# A nanobody against a putative pterin-4-alpha-carbinolamine dehydratase

A lysine on a helix near the C-terminus, with tryptophans to one side and a leucine-rich patch to the other, marks this site on a putative pterin-4-alpha-carbinolamine dehydratase from Rhodobacterales. All structures and outcomes here come from computation, not from experiment.

Target sequence: MSDILSDEARHLLLEPLLKNGWALAEGRDALVKTYKFDSFVDAFGWMTRVAMWAEKWDHHPAWRNVYKTVEVELWSHDLGGLCAQDAKLARKMDSLICQSC

Starting nanobody: QVQLQESGGGSVQAGGSLKLSCAASGRLDDDYNMGWFRQAPGQDREFVATILDEDDTLYADSVKGRFTISRDNAKNTGYLQMNSLKPEDTAVYYCAAGSDYDFFRLKGPAYWGQGTQVTVSS

Numbering is sequential along each chain and follows no antibody scheme. Each variant is made from, and compared with, the incumbent, the best design so far.

## CDR2 and the target's tryptophans

With L52F/E54D, the modelled interface improves. Binder Glu54 has no steady contact, whereas the shorter Asp54 lies against target Trp53 and Trp57 and forms a salt bridge with Lys92. Binder Asp53 switches from that lysine to target Lys88 and gains a hydrogen bond to Trp57. Binder Leu52 rests on target Arg91, while Phe52 only grazes it and Lys88. The rearranged acids seem the likelier cause, though neither substitution is isolated. Both carry forward.

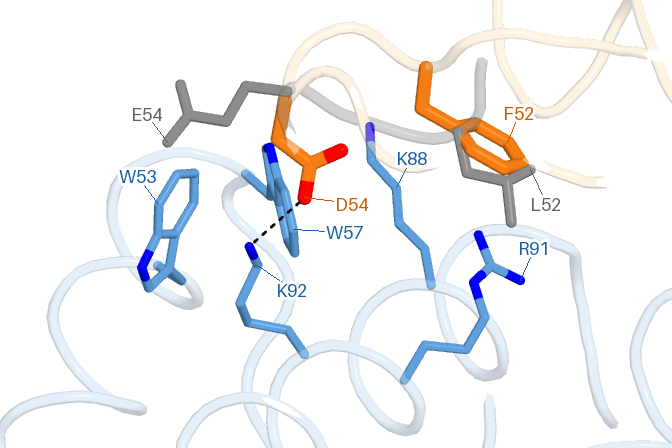
L52F/E54D near target Trp53, Trp57, Lys88, Arg91 and Lys92, with old side chains gray, new ones orange and target residues blue. In every panel, a dashed line is a polar contact in that particular model; the text follows the consensus of the predictions, so the two can differ.

F52L/K107G comes out behind in the prediction. It removes the binder ring near target Lys88 and Arg91, along with the CDR3 lysine that touches target Ser2. The variant cannot be placed reliably, so neither loss can be singled out.

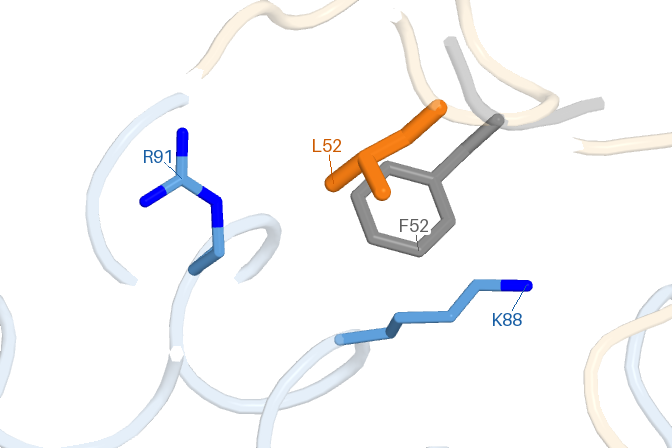
F52L beside target Lys88 and Arg91.

## The surroundings of target Lys88

Under D54V/D100N, the modelled interface deteriorates sharply. No dependable pose emerges, but neither new side chain could keep the incumbent's salt bridges, from binder Asp54 to target Lys92 and from binder Asp100 to target Lys88.

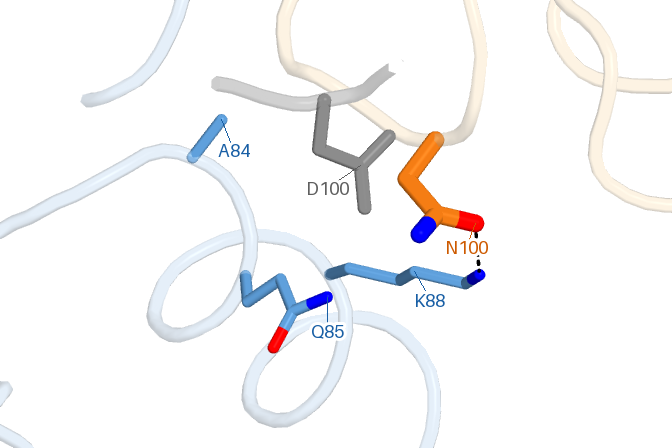
D100N with target Ala84, Gln85 and Lys88.

D100N/G108L comes out ahead in the prediction and becomes the incumbent. Binder Asn100 gives up the salt bridge but still lies against target Lys88, and it hydrogen-bonds to Gln85 and the Ala84 backbone. An amide can donate as well as accept hydrogen bonds, which may suit this spot. Binder Tyr101 loses its bond to target Gln85, and binder position 108 has no steady contact before or after. In hindsight, D54V is the likelier source of the previous setback.

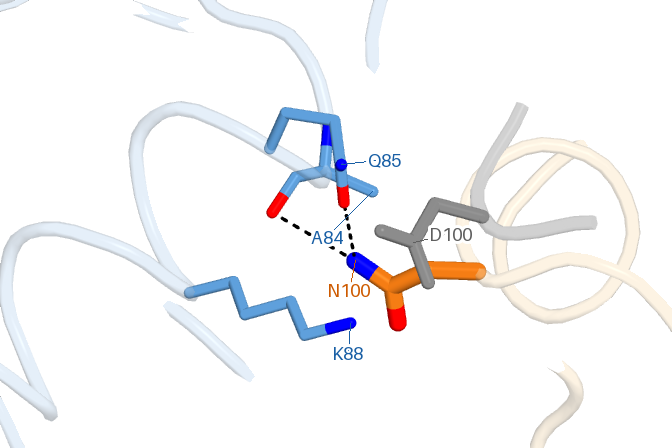
D100N among target Ala84, Gln85 and Lys88.

## The leucine patch and neighbouring CDR2 contacts

T57A/F104Y falls far behind in the prediction. In the incumbent, binder Phe104 sits on target Ala9, Leu13 and Ala84, a nonpolar surface that may accommodate a hydroxyl poorly. Binder Thr57 bonds to target Arg91 through its backbone, as alanine also could in principle. Without a trustworthy pose, the cause stays open.

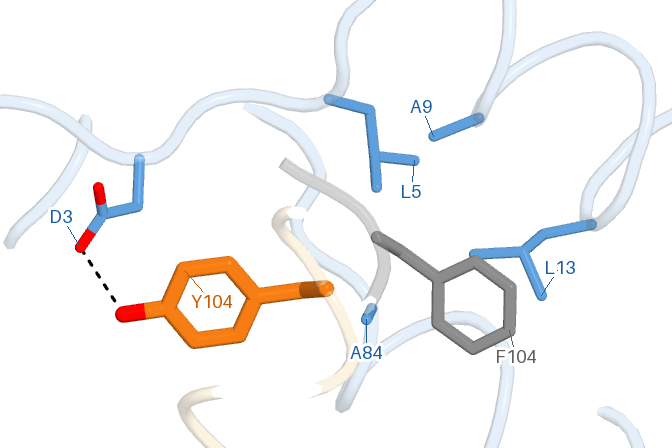
F104Y near target Ala9, Leu13 and Ala84.

With D53S/F104V, the modelled interface deteriorates greatly, and the binder's placement is uncertain. Serine lacks the charge that pairs binder Asp53 with target Lys88, and valine has less reach than phenylalanine across the nonpolar patch. Either could matter.

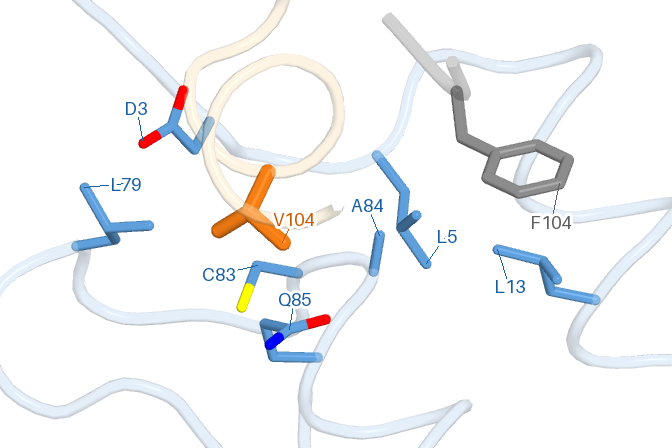
F104V, laid onto the incumbent's pose, near target Leu5, Leu13 and Ala84.

F104Y/A110D comes out behind in the prediction. The pose shifts, and binder Tyr104 merely brushes target Ala9, without the phenylalanine's packing on Leu13 and Ala84. Binder position 110 makes no steady contact as either residue, so suspicion falls on the tyrosine.

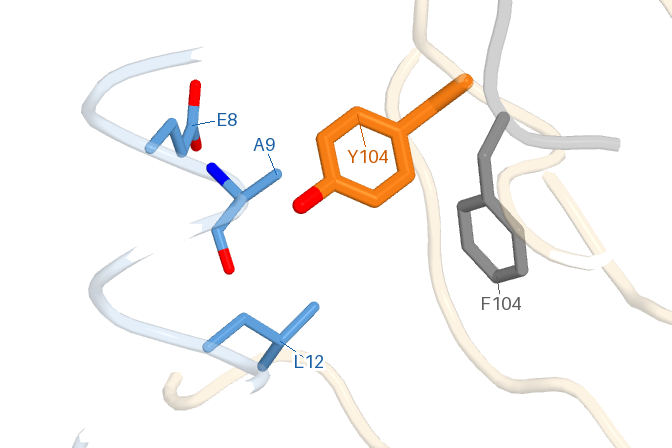
F104Y near target Glu8, Ala9 and Leu12, with the old binder laid onto the new pose.

The prediction puts D53A/L58A far behind and offers no reliable pose. Alanine at binder position 53 cannot keep the bonds to target Trp57 and Lys88, and at 58 it trims a leucine that rests on target Leu13. The polar and nonpolar losses cannot be separated.

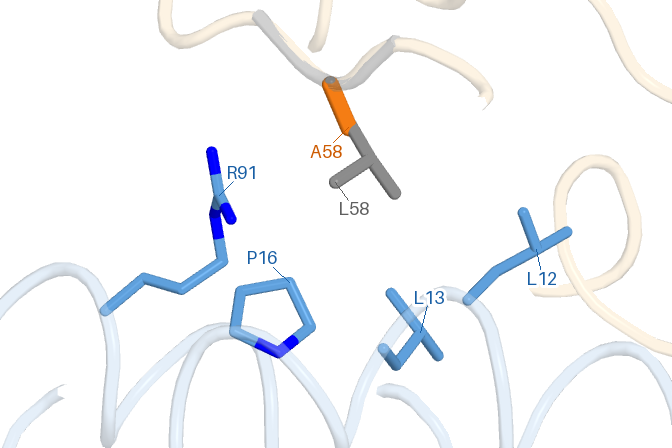
L58A, laid onto the incumbent's pose, near target Leu12, Leu13, Pro16 and Arg91.

With F104Y alone, the modelled interface deteriorates. The binder shifts: Tyr104 keeps target Leu13 and Ala84 but exchanges Ala9 for Lys88, and binder Asn100 gains a hydrogen bond to that lysine. One added hydroxyl is enough for a setback, plausibly because the ring must move to make room for it.

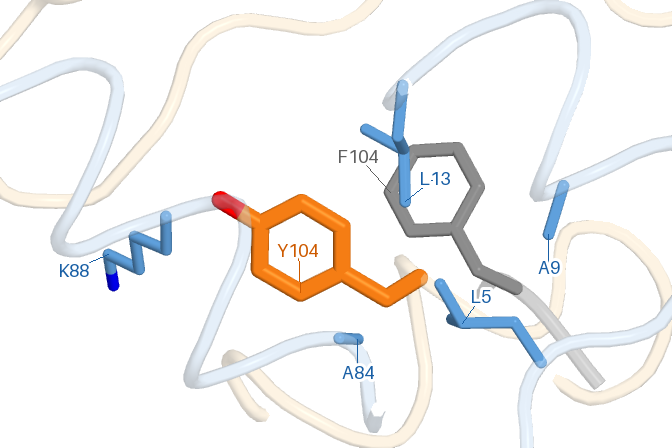
F104Y with target Ala9, Leu13, Ala84 and Lys88.

## CDR3 and the target's N-terminus

Y101D comes out ahead in the prediction and is kept. Binder Tyr101 lies against target Asp3, Cys83 and Gln85, whereas Asp101 touches and hydrogen-bonds to target Ser2. A compact hydrogen-bond acceptor seems to fit this polar edge better than a bulky ring.

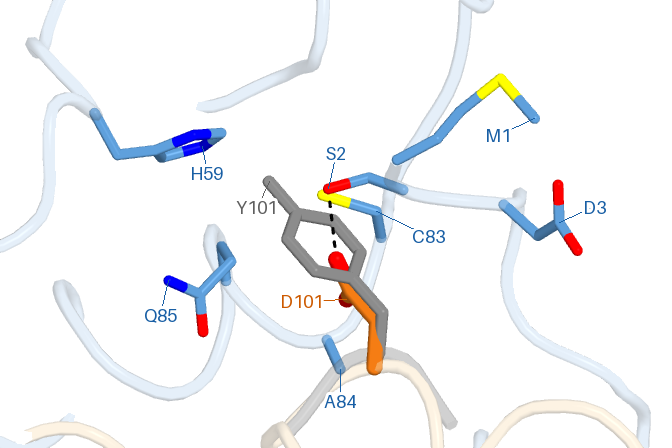
Y101D near target Ser2, Asp3, Cys83 and Gln85.

The modelled interface improves with R105N/K107H, and both substitutions carry forward. Binder Asn105 still touches target Asp3 but lacks the arginine's salt bridge, and binder His107 loses the lysine's bridge to target Glu8. Binder Phe104 also leaves target Ala9. These changes are all losses, so the contacts do not explain the gain.

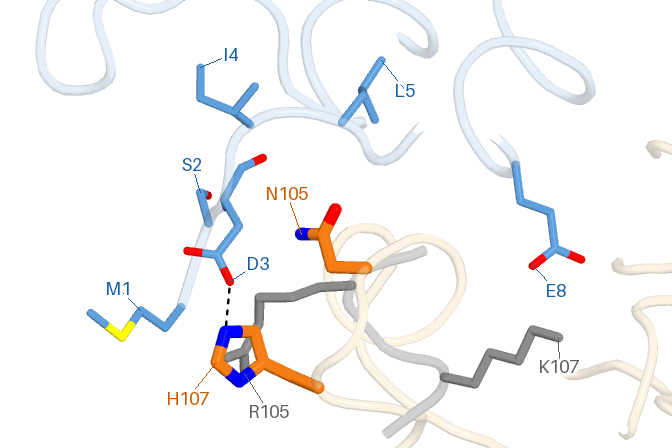
R105N/K107H near target Ser2, Asp3 and Glu8.

## Between target Leu12 and Ala84

On this incumbent, F104Y comes out far behind in the prediction. Binder Phe104 now rests on target Leu12, Leu13 and Ala84, and tyrosine trades Leu12 for Lys88. Binder Asn100 bonds to target Lys88 in place of the Ala84 backbone, while binder Asn105 leaves target Asp3 for the Ser6 backbone. The hydroxyl appears to unsettle much of the loop, and the new bonds do not compensate.

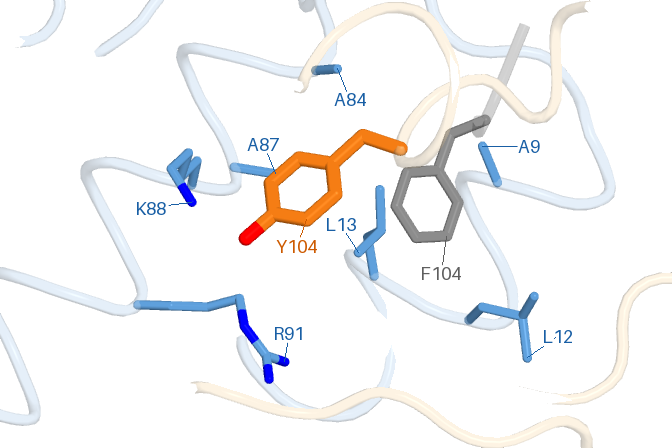
F104Y among target Leu12, Leu13, Ala84 and Lys88.

N100R/F104M makes the modelled interface deteriorate steeply. Binder Arg100 lies against target Trp57 and Lys88, losing the asparagine's hydrogen bonds and bringing like charges together. Binder Met104 keeps target Leu13 and Ala84 but misses Leu12. Target Lys88 now pairs with binder Asp54 and Asp56 instead of Asp53. Either substitution could be responsible.

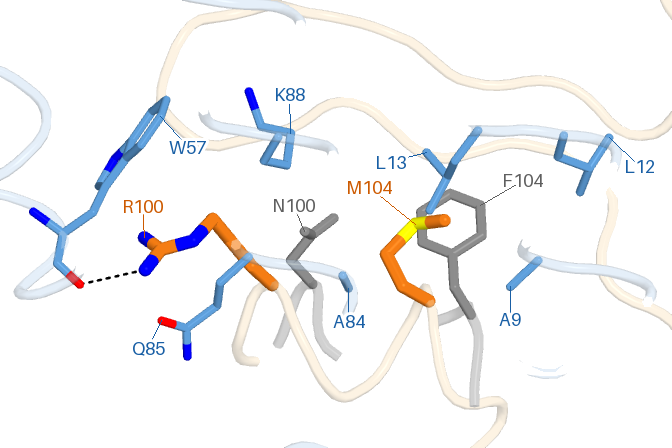
N100R/F104M near target Leu12, Leu13, Trp57, Ala84 and Lys88.

L58T comes out behind in the prediction. Binder Leu58 rests on target Leu12, while Thr58 instead hydrogen-bonds to target Arg91. Covering the leucine is apparently worth more than a polar bond that must compete with water.

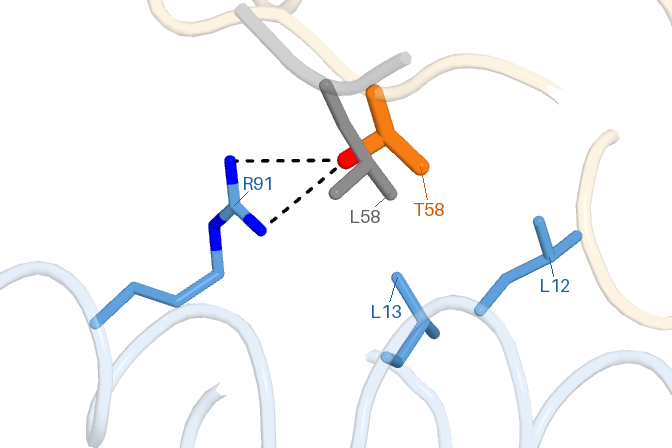
L58T beside target Leu12, Leu13 and Arg91.

## The polar edge at target Ser2 and Gln85

With D101Y/F104Y, the modelled interface deteriorates severely. Binder Asp101 hydrogen-bonds to target Ser2 and, in this incumbent, the Ala84 backbone; Tyr101 instead leans on target Gln85 and Lys88. Binder Tyr104 only skims target Ala9, and binder Asn100 loses its hydrogen bonds. Damage to both the polar and the nonpolar contacts probably contributes.

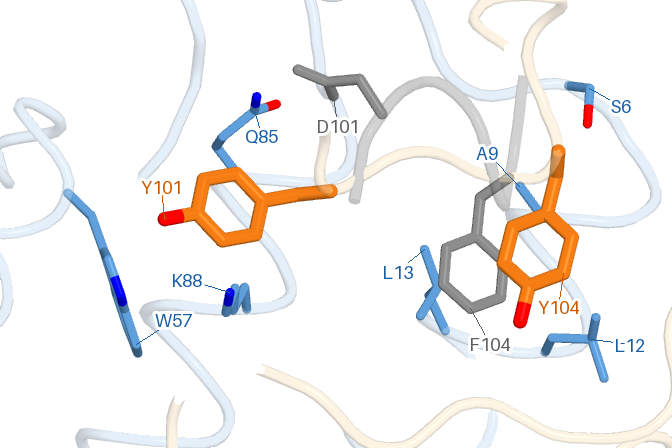
D101Y/F104Y near target Ala9, Leu12, Gln85 and Lys88.

N33A/D101Y lands far behind in the prediction. Binder Tyr101 scarcely reaches target Met1, Ser2 and Gln85, and the aspartate's hydrogen bonds are gone. Binder Asn100 loses its bond to target Ala84, and binder Asn105 leaves target Asp3. Position 33, in CDR1, has no steady contact either way, which points to D101Y, although an indirect effect of N33A is possible.

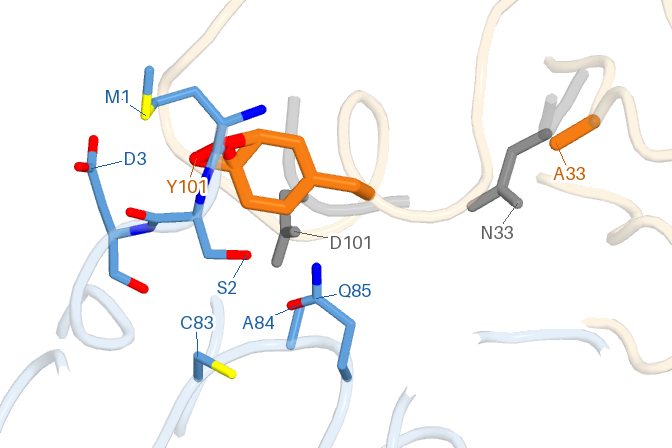
N33A/D101Y with target Met1, Ser2, Ala84 and Gln85.

## The whole interface

The best design carries L52F/E54D/D100N/Y101D/R105N/K107H/G108L. It comes out far ahead of the start in the prediction, and its interface is modelled with moderate confidence.

Final nanobody: QVQLQESGGGSVQAGGSLKLSCAASGRLDDDYNMGWFRQAPGQDREFVATIFDDDDTLYADSVKGRFTISRDNAKNTGYLQMNSLKPEDTAVYYCAAGSNDDFFNLHLPAYWGQGTQVTVSS

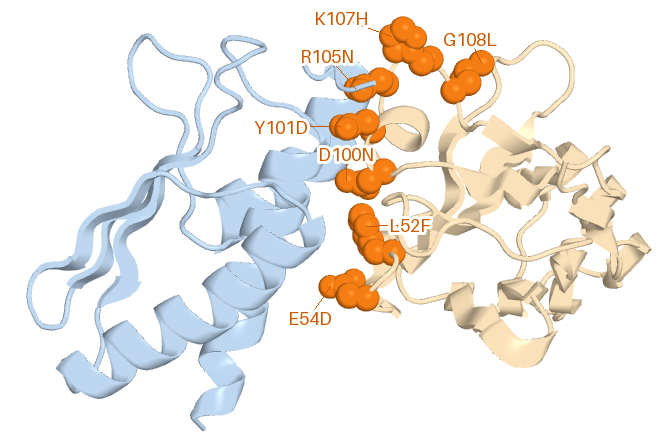
The final complex, with the target pale blue, the binder pale orange and side chains that differ from the start as orange spheres.

The predictions favor short acids in CDR2 facing the target's basic helix. Binder Asp53, Asp54 and Asp56 pair with target Lys88, Lys92 and Arg91 respectively, and the first two also meet target Trp57. In CDR3, they favor compact hydrogen-bonding residues, Asn100 and Asp101, for target Ser2, Gln85 and the Ala84 backbone. The patch around target Leu12 and Leu13 is best served by nonpolar side chains, supplied by binder Phe47, Leu58 and Phe104.

The clearest things to avoid in the binder are tyrosine at 104 or 101 and threonine at 58. Removing the acid at 53 or 54, placing arginine at 100, or using valine or methionine at 104 is also disfavored, though each is seen only alongside another substitution. Salt bridges need not all be preserved: the modelled interface improves in variants that give up those at binder positions 100, 105 and 107.